# Nanobody variants against a Pseudomonas VapC toxin

A leucine in a loop near the target's C-terminus stood out at this site, with several nanobody side chains gathered around it. The target was a VapC family toxin of a type II toxin-antitoxin system from an unclassified Pseudomonas. Nothing was measured: all structures and effects on binding were computed predictions.

Target sequence: MVRSLFDTNILIDHLSGRPLAEQVIHAAHRPMISLITYMEVLVGAGDAKEADTLRHWMGQQFEVVPVSLDIAHEAVLLRQQRRIKLPDAIIWASARLAGAVLVTRNTKDFPETELGVRVQYHL

Starting nanobody: QLQLVESGGGLVQAGGSLRLSCTASGSPLLMGWFRQGPGKEREFVAVINWISGETYYVDSVKGRFTISRDNAKNTLYLQMNSLKSEDTAVYYCAAEAETPRTIQEYWGKGTRVTVSS

Co-folded model of the target and the binder:
Amino acid sequence: MVRSLFDTNILIDHLSGRPLAEQVIHAAHRPMISLITYMEVLVGAGDAKEADTLRHWMGQQFEVVPVSLDIAHEAVLLRQQRRIKLPDAIIWASARLAGAVLVTRNTKDFPETELGVRVQYHL
Amino acid sequence: QLQLVESGGGLVQAGGSLRLSCTASGSPLLMGWFRQGPGKEREFVAVINWISGETYYVDSVKGRFTISRDNAKNTLYLQMNSLKSEDTAVYYCAAEAETPRTIQEYWGKGTRVTVSS
Repeated sequence: MVRSLFDTNILIDHLSGRPLAEQVIHAAHRPMISLITYMEVLVGAGDAKEADTLRHWMGQQFEVVPVSLDIAHEAVLLRQQRRIKLPDAIIWASARLAGAVLVTRNTKDFPETELGVRVQYHL
Repeated sequence: QLQLVESGGGLVQAGGSLRLSCTASGSPLLMGWFRQGPGKEREFVAVINWISGETYYVDSVKGRFTISRDNAKNTLYLQMNSLKSEDTAVYYCAAEAETPRTIQEYWGKGTRVTVSS
């Protein structure tokens, strides 16, 4: 099963208790997240105890993909070509360079017409 | 420039089978299939990681369609079994592949599959 790299919103949906997000994360083969998603989830922590819980969960559940220079270069091109915000461009570039599919529900910025972009549920 | 050449489309009765092929001229990271039915938007069918051989399918084709590759021939396959009239579409081969500067998506011209009842 091809690896999935999850958009930040999928993790936020899971943390908000949405069963469809839990199902797609649980079903994923060796799931990944960008360092950007890791950071964005932690920004939402209300205190240090919650931050520790989230770090542990993300570290156990996902492989966290760092932002290499190769990812950075691809993200710049995606930002320029697709006019998406740089955090989203880094997330997408991370999936592309890993040979993973980007799993998202944001079809505005990540169109399903892309071979490497998958939408597994709608809200 | 990566080139993709599809073949294997045709007319088949419901419940029948077809095998699509797509020969690539380069070294992709991902390859896969999309389809576009009459009056519909192009939709995802299946994808394979070219290196690992790992696959992913849209739910509507799971158990009926099998994506595979032959690295020696640089050829992608889609085995389509238990075909339904809803599977009638132009099937497009697609690839993500590295160029010296970036990762690009490439498309074939498509091969038509018609499933008659």

Residues were numbered sequentially along each chain, not by an antibody scheme. The leucine, target Leu115, initially lay against binder Phe34, Val47, Ala94 and Glu105. Binder residues 54 to 56 met the target's N-terminus, while binder Ile103 rested on its helices. Each step mutated the incumbent, the best design so far, and was compared with it.

## 1. Positions 54 and 96

Mutating glutamate 54 to phenylalanine and glutamate 96 to glutamine had a strongly negative predicted effect. Binder Glu54 had lain against target Met1 and Val2 and hydrogen-bonded to target His29, while binder Glu96 had formed a salt bridge with target Arg96. The variant could not be placed reliably, so neither mutation could be singled out. Both were dropped.

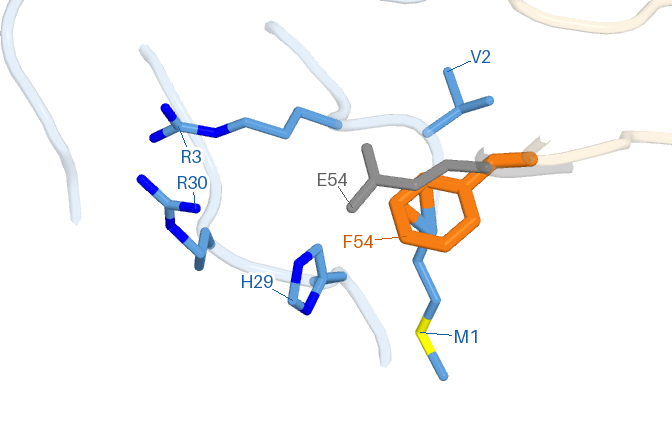
Glutamate 54 to phenylalanine near target Met1, Val2 and His29, with the old side chain gray, the new one orange and target residues blue. These views use one predicted model apiece and draw its polar contacts as dashes; the description keeps to bonds found in a majority of the models.

## 2. Position 29

For leucine 29 to threonine, the predicted effect was negative, and the incumbent stayed. Binder Leu29 had only grazed target Arg96, and the variant's pose was uncertain. So slight a contact did not explain the result.

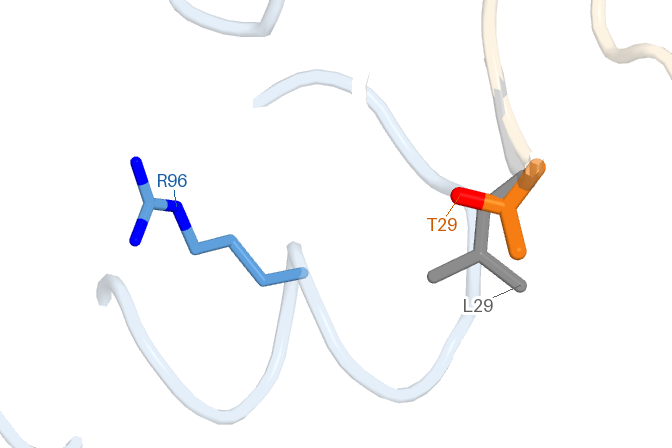
Leucine 29 to threonine, with target Arg96.

## 3. Position 54

Glutamate 54 to isoleucine produced a large negative predicted effect and was discarded. No dependable pose emerged. Isoleucine cannot make glutamate's hydrogen bond to target His29, and its branching near the backbone may have fitted poorly beside target Met1 and Val2.

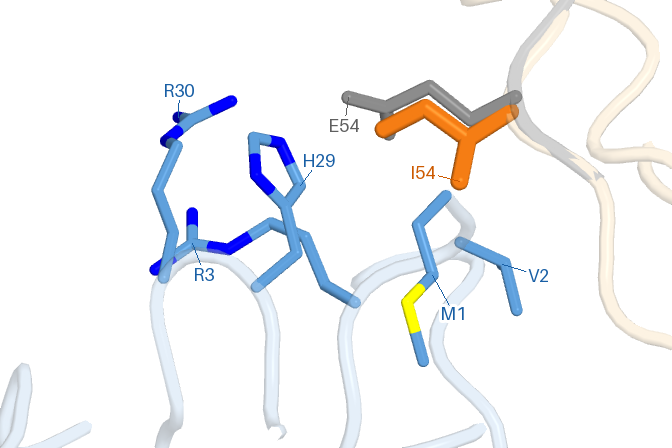
Glutamate 54 to isoleucine, overlaid on the incumbent's pose near target Met1, Val2 and His29.

## 4. Positions 32 and 102

Glycine 32 to isoleucine came with threonine 102 to arginine, and the predicted effect was strongly negative. Binder Gly32 had brushed target Leu115, and binder Thr102 had hydrogen-bonded to target Glu74. Both replacements added bulk, so crowding was plausible, but there was no trustworthy pose to show it. Neither was kept.

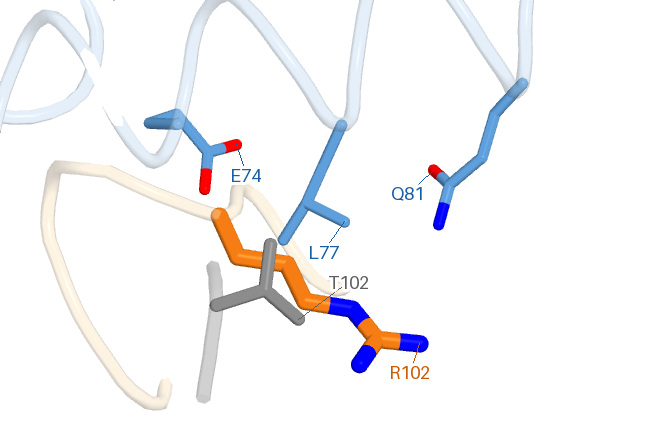
Threonine 102 to arginine, overlaid on the incumbent's pose near target Glu74, Leu77 and Gln81.

## 5. Positions 29 and 102

Mutating leucine 29 to isoleucine and threonine 102 to glycine had a strongly positive predicted effect, and this variant became the incumbent. Binder Ile29 only skimmed target Arg96 and Gly99, while binder Gly102 gave up the hydrogen bond to target Glu74, touching it and Leu77 lightly.

The new contacts came from their neighbors. Binder Leu30 settled against target Gly99, and binder Arg101 gained a backbone hydrogen bond to target Gln81. Glycine permits backbone angles that threonine disfavors, and isoleucine may have repositioned its own loop, but their contributions were not separated.

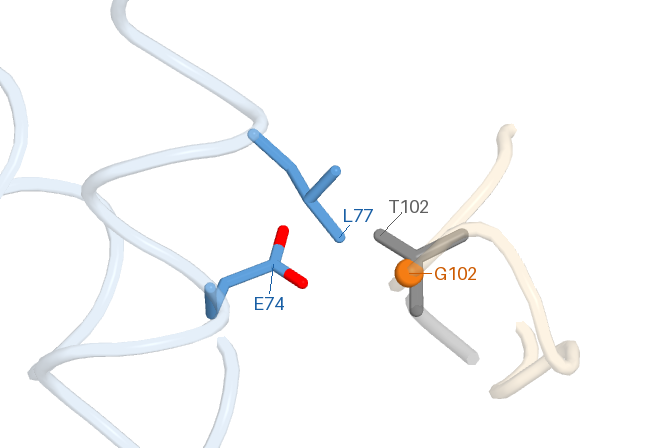
Threonine 102 to glycine, with target Glu74 and Leu77.

## 6. Positions 31 and 98

Methionine 31 to alanine and glutamate 98 to arginine together had a positive predicted effect, and both were carried forward. Before and after, binder residue 31 made only marginal contact with target Leu115, as did residue 98 with target Leu97. The contacts left the gain unexplained.

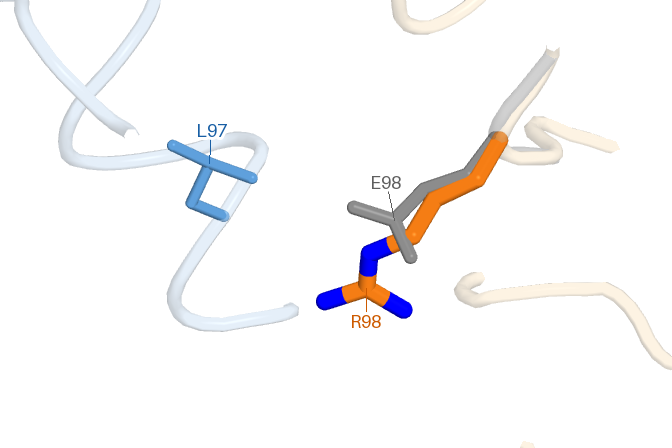
Glutamate 98 to arginine beside target Leu97.

## 7. Positions 102 and 103

With glycine 102 to lysine and isoleucine 103 to tyrosine, the predicted effect was strongly negative, and the incumbent stood. Binder Ile103 had made backbone hydrogen bonds to target Glu74 and Arg96 and nestled against both and Leu97. Tyr103 kept only the packing against Glu74 and Arg96, and Lys102 made just glancing contacts.

Binder Glu96 traded its salt bridge for contacts with target Leu115 and Gly116, and binder Arg101 and Gln104 lost their hydrogen bonds to target Gln81. Although binder Arg98 now leaned on target Leu97, the larger side chains appeared to have unseated the loop.

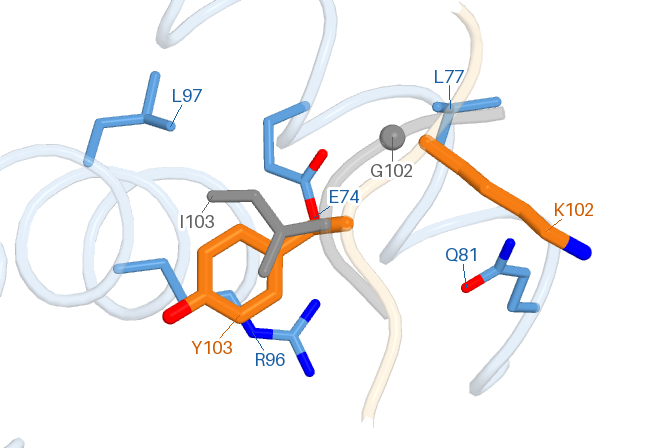
Isoleucine 103 to tyrosine and glycine 102 to lysine, among target Glu74, Leu77, Gln81, Arg96 and Leu97.

## 8. Position 105

The predicted effect of glutamate 105 to glutamine was positive, and the mutation was retained. Binder Glu105 had pressed against target Glu114, bringing two negative charges together. Gln105 kept that packing and the hydrogen bond to the backbone of target Leu115, and added another to the backbone of target Thr113. It also packed against Leu115, as binder Leu30 now did. The neutral amide probably relieved repulsion while supplying a hydrogen-bond donor of nearly the same shape.

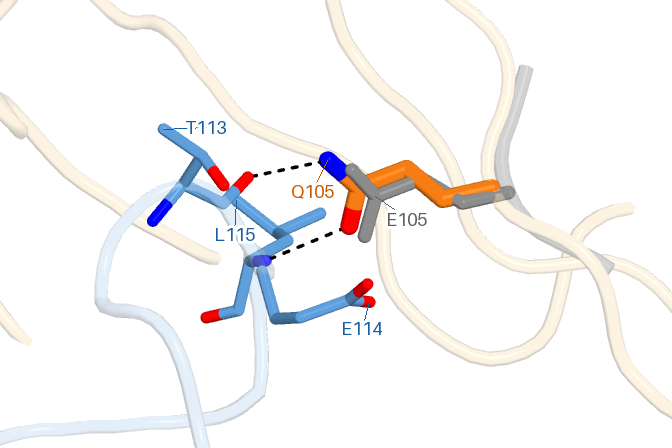
Glutamate 105 to glutamine, with target Thr113, Glu114 and Leu115.

## 9. Positions 55 and 96

Threonine 55 to leucine and glutamate 96 to tryptophan gave a large negative predicted effect and were set aside. Binder Leu55 preserved the backbone-to-backbone hydrogen bond with target Val2. Binder Trp96 lay against target Arg96, Leu115 and Gly116 but could not form the salt bridge. Losing that charge pair seemed the likelier cause, though neither mutation was tried alone.

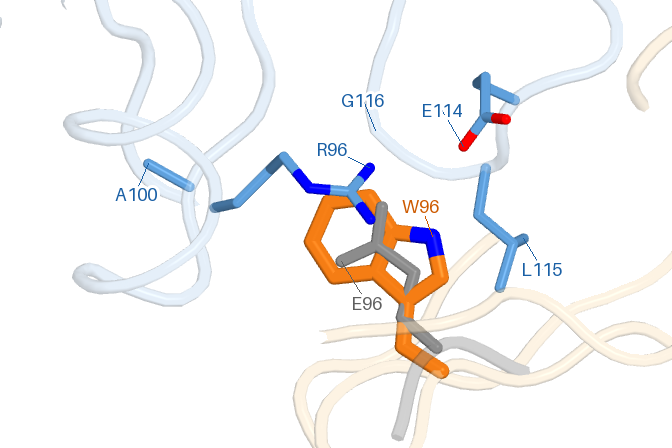
Glutamate 96 to tryptophan near target Arg96, Glu114, Leu115 and Gly116.

## 10. Positions 49 and 55

When asparagine 49 to tyrosine was paired with threonine 55 to leucine, the predicted effect was negative, and neither was adopted. Binder Asn49 had hydrogen-bonded to the backbone of target Gly99. Tyr49 bonded to that of target Ala100 instead and rested on target Val2 and Gly99.

This time binder residue 55 lost its backbone bond to Val2, and binder Glu54 switched its hydrogen bond from target His29 to the Val2 backbone. Binder Leu30 and Ile103 also lost some packing. Since Leu55 had kept its bond in step 9, the bulky ring may have driven the shift.

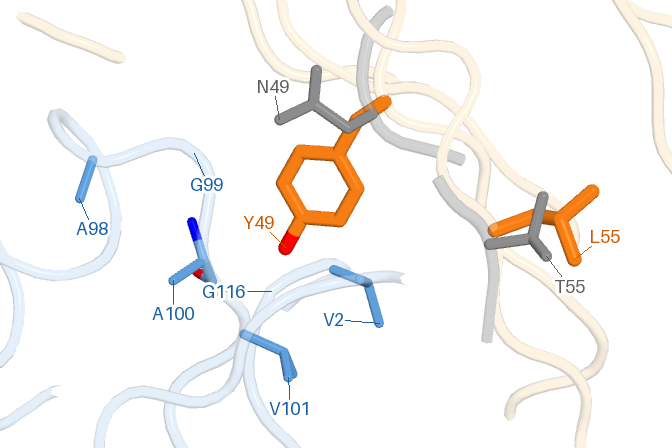
Asparagine 49 to tyrosine and threonine 55 to leucine, with target Val2, Gly99 and Ala100.

## 11. Positions 101 and 104

Arginine 101 to threonine with glutamine 104 to glutamate had a roughly neutral predicted effect, leaving the incumbent in place. Both hydrogen bonds to target Gln81 disappeared: binder Thr101 scarcely reached target Leu77 and Gln81, and binder Glu104 had no consistent partner. Those bonds therefore seemed dispensable.

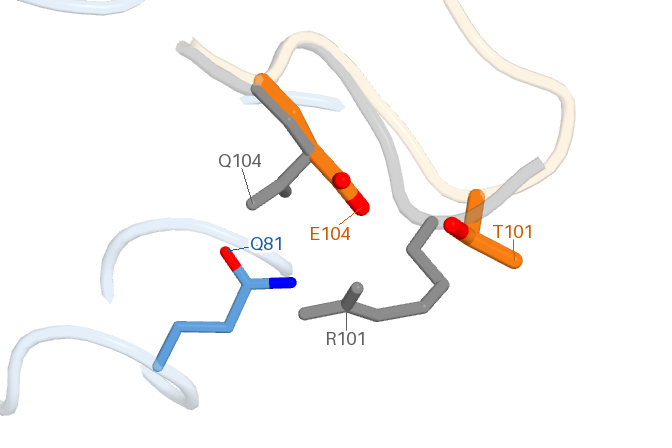
Arginine 101 to threonine and glutamine 104 to glutamate near target Gln81.

## 12. Positions 30 and 102

For leucine 30 to asparagine and glycine 102 to serine, the predicted effect was strongly negative, and the pair was dropped. Binder Asn30 hydrogen-bonded to the backbone of target Gly99 but forfeited leucine's packing against target Gly99 and Leu115. Binder Ser102 touched the target as lightly as glycine had. As in step 7, which also replaced Gly102, the salt bridge to target Arg96 and the bonds to target Gln81 were lost. Reduced nonpolar contact, an altered loop or both could have been responsible.

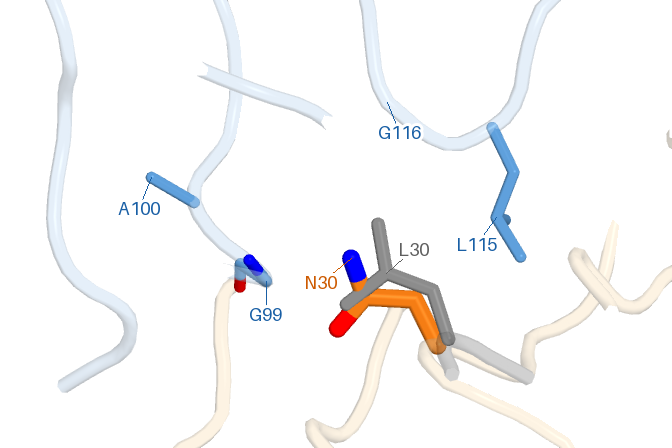
Leucine 30 to asparagine, with target Gly99, Ala100, Leu115 and Gly116.

## 13. Position 56

Tyrosine 56 to tryptophan was about neutral in predicted effect and was not carried forward. Binder Tyr56 had lain against target Val2 and Arg118 and hydrogen-bonded to target Gln120. The larger ring lost that bond but spread over target Met1, Val2, Val101, Val103, Arg118 and Gln120, which may have compensated.

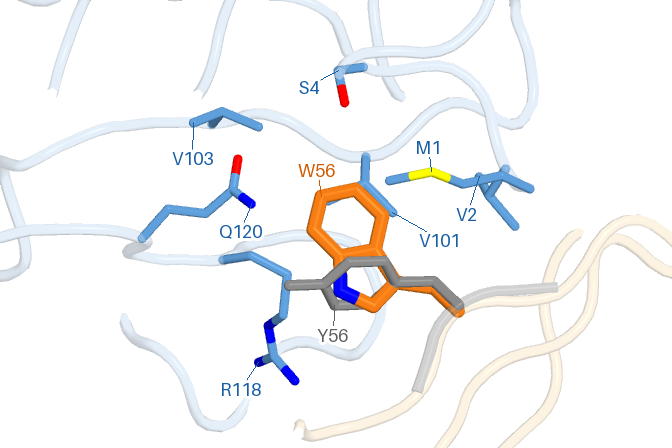
Tyrosine 56 to tryptophan among target Met1, Val2, Val101, Val103, Arg118 and Gln120.

## 14. Position 47

Mutating valine 47 to arginine had a strongly negative predicted effect, so valine stayed. Binder Val47 had offered target Leu115 a compact nonpolar surface. Arg47 still touched that leucine and hydrogen-bonded to its backbone, but brought a positive charge near target Arg118. Binder Phe44 lost its packing against Arg118, and binder Leu30 and Asn49 lost their contacts with target Gly99. Repulsion and bulk probably outweighed the new bond.

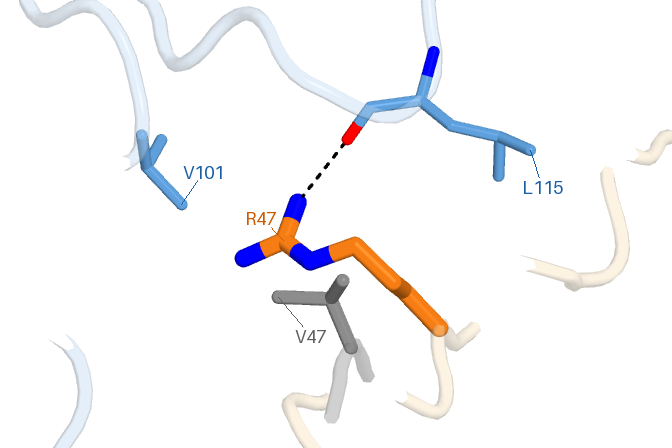
Valine 47 to arginine beside target Val101 and Leu115.

## 15. Positions 101 and 104

Arginine 101 to threonine, now with glutamine 104 to arginine, had little predicted effect, and the incumbent remained. The hydrogen bonds to target Gln81 gave way to faint contacts. Together with step 11, this suggested that binder position 104 tolerated either charge.

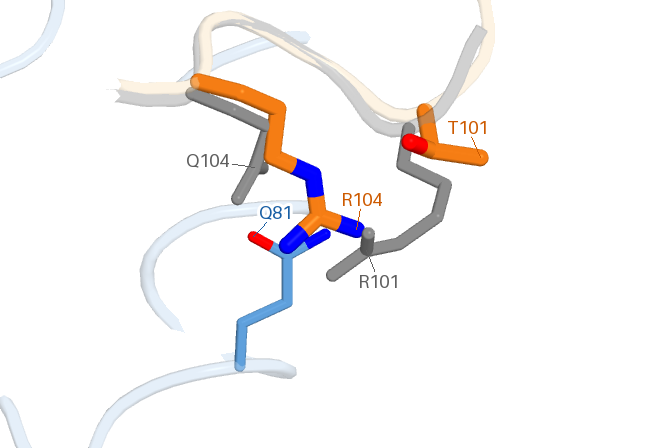
Arginine 101 to threonine and glutamine 104 to arginine near target Gln81.

## 16. Position 54

The predicted effect of glutamate 54 to methionine was close to neutral, and glutamate was kept. Binder Met54 maintained the contacts with target Met1 and Val2 and replaced the hydrogen bond to target His29 with packing. Compared with isoleucine in step 3, this suggested that a long, flexible side chain mattered more than the charge or the bond, although the incumbents differed.

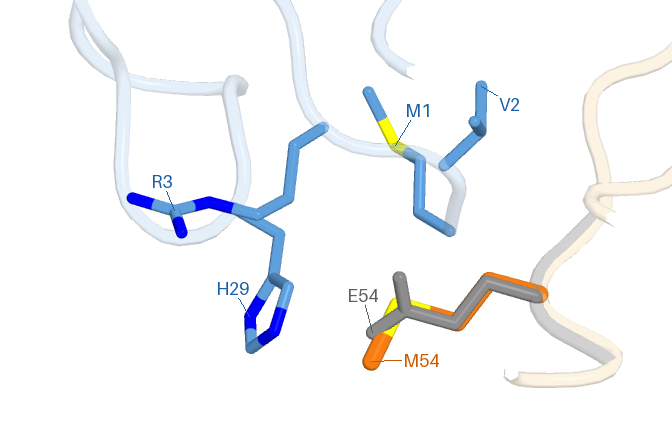
Glutamate 54 to methionine, with target Met1, Val2 and His29.

## The best design and what the predictions favored

The variant from step 8 ranked highest, far above the start in predicted binding. It carried Ile29 and Gly102 from step 5, Ala31 and Arg98 from step 6, and Gln105.

Final nanobody: QLQLVESGGGLVQAGGSLRLSCTASGSPILAGWFRQGPGKEREFVAVINWISGETYYVDSVKGRFTISRDNAKNTLYLQMNSLKSEDTAVYYCAAEARTPRGIQQYWGKGTRVTVSS

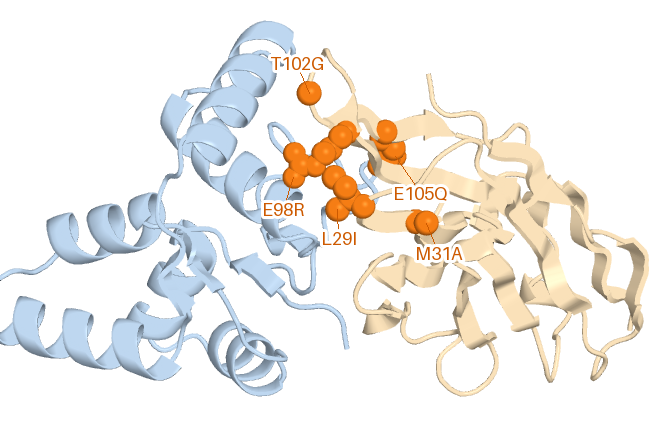
The final complex, with the target pale blue, the binder pale orange and side chains that differ from the start as orange spheres.

The predictions favored nonpolar side chains around target Leu115, supplied by binder Leu30, Phe34, Phe44 and Val47, and a neutral amide at binder position 105 beside target Glu114. At the helices, they favored binder Glu96 paired with target Arg96, and binder Ile103 preceded by glycine, although these positions were only changed in double mutants. Toward the target's N-terminus, the best design kept a small polar residue at binder position 49 and a backbone hydrogen bond at 55. Position 54 accepted glutamate or methionine, 56 accepted tyrosine or tryptophan, and 101 and 104 were permissive.

The predictions disfavored like charges near target Glu114 or Arg118, isoleucine at binder position 54 and threonine at 29. They also went against every variant that gave up the salt bridge to target Arg96, whatever contacts it gained in exchange.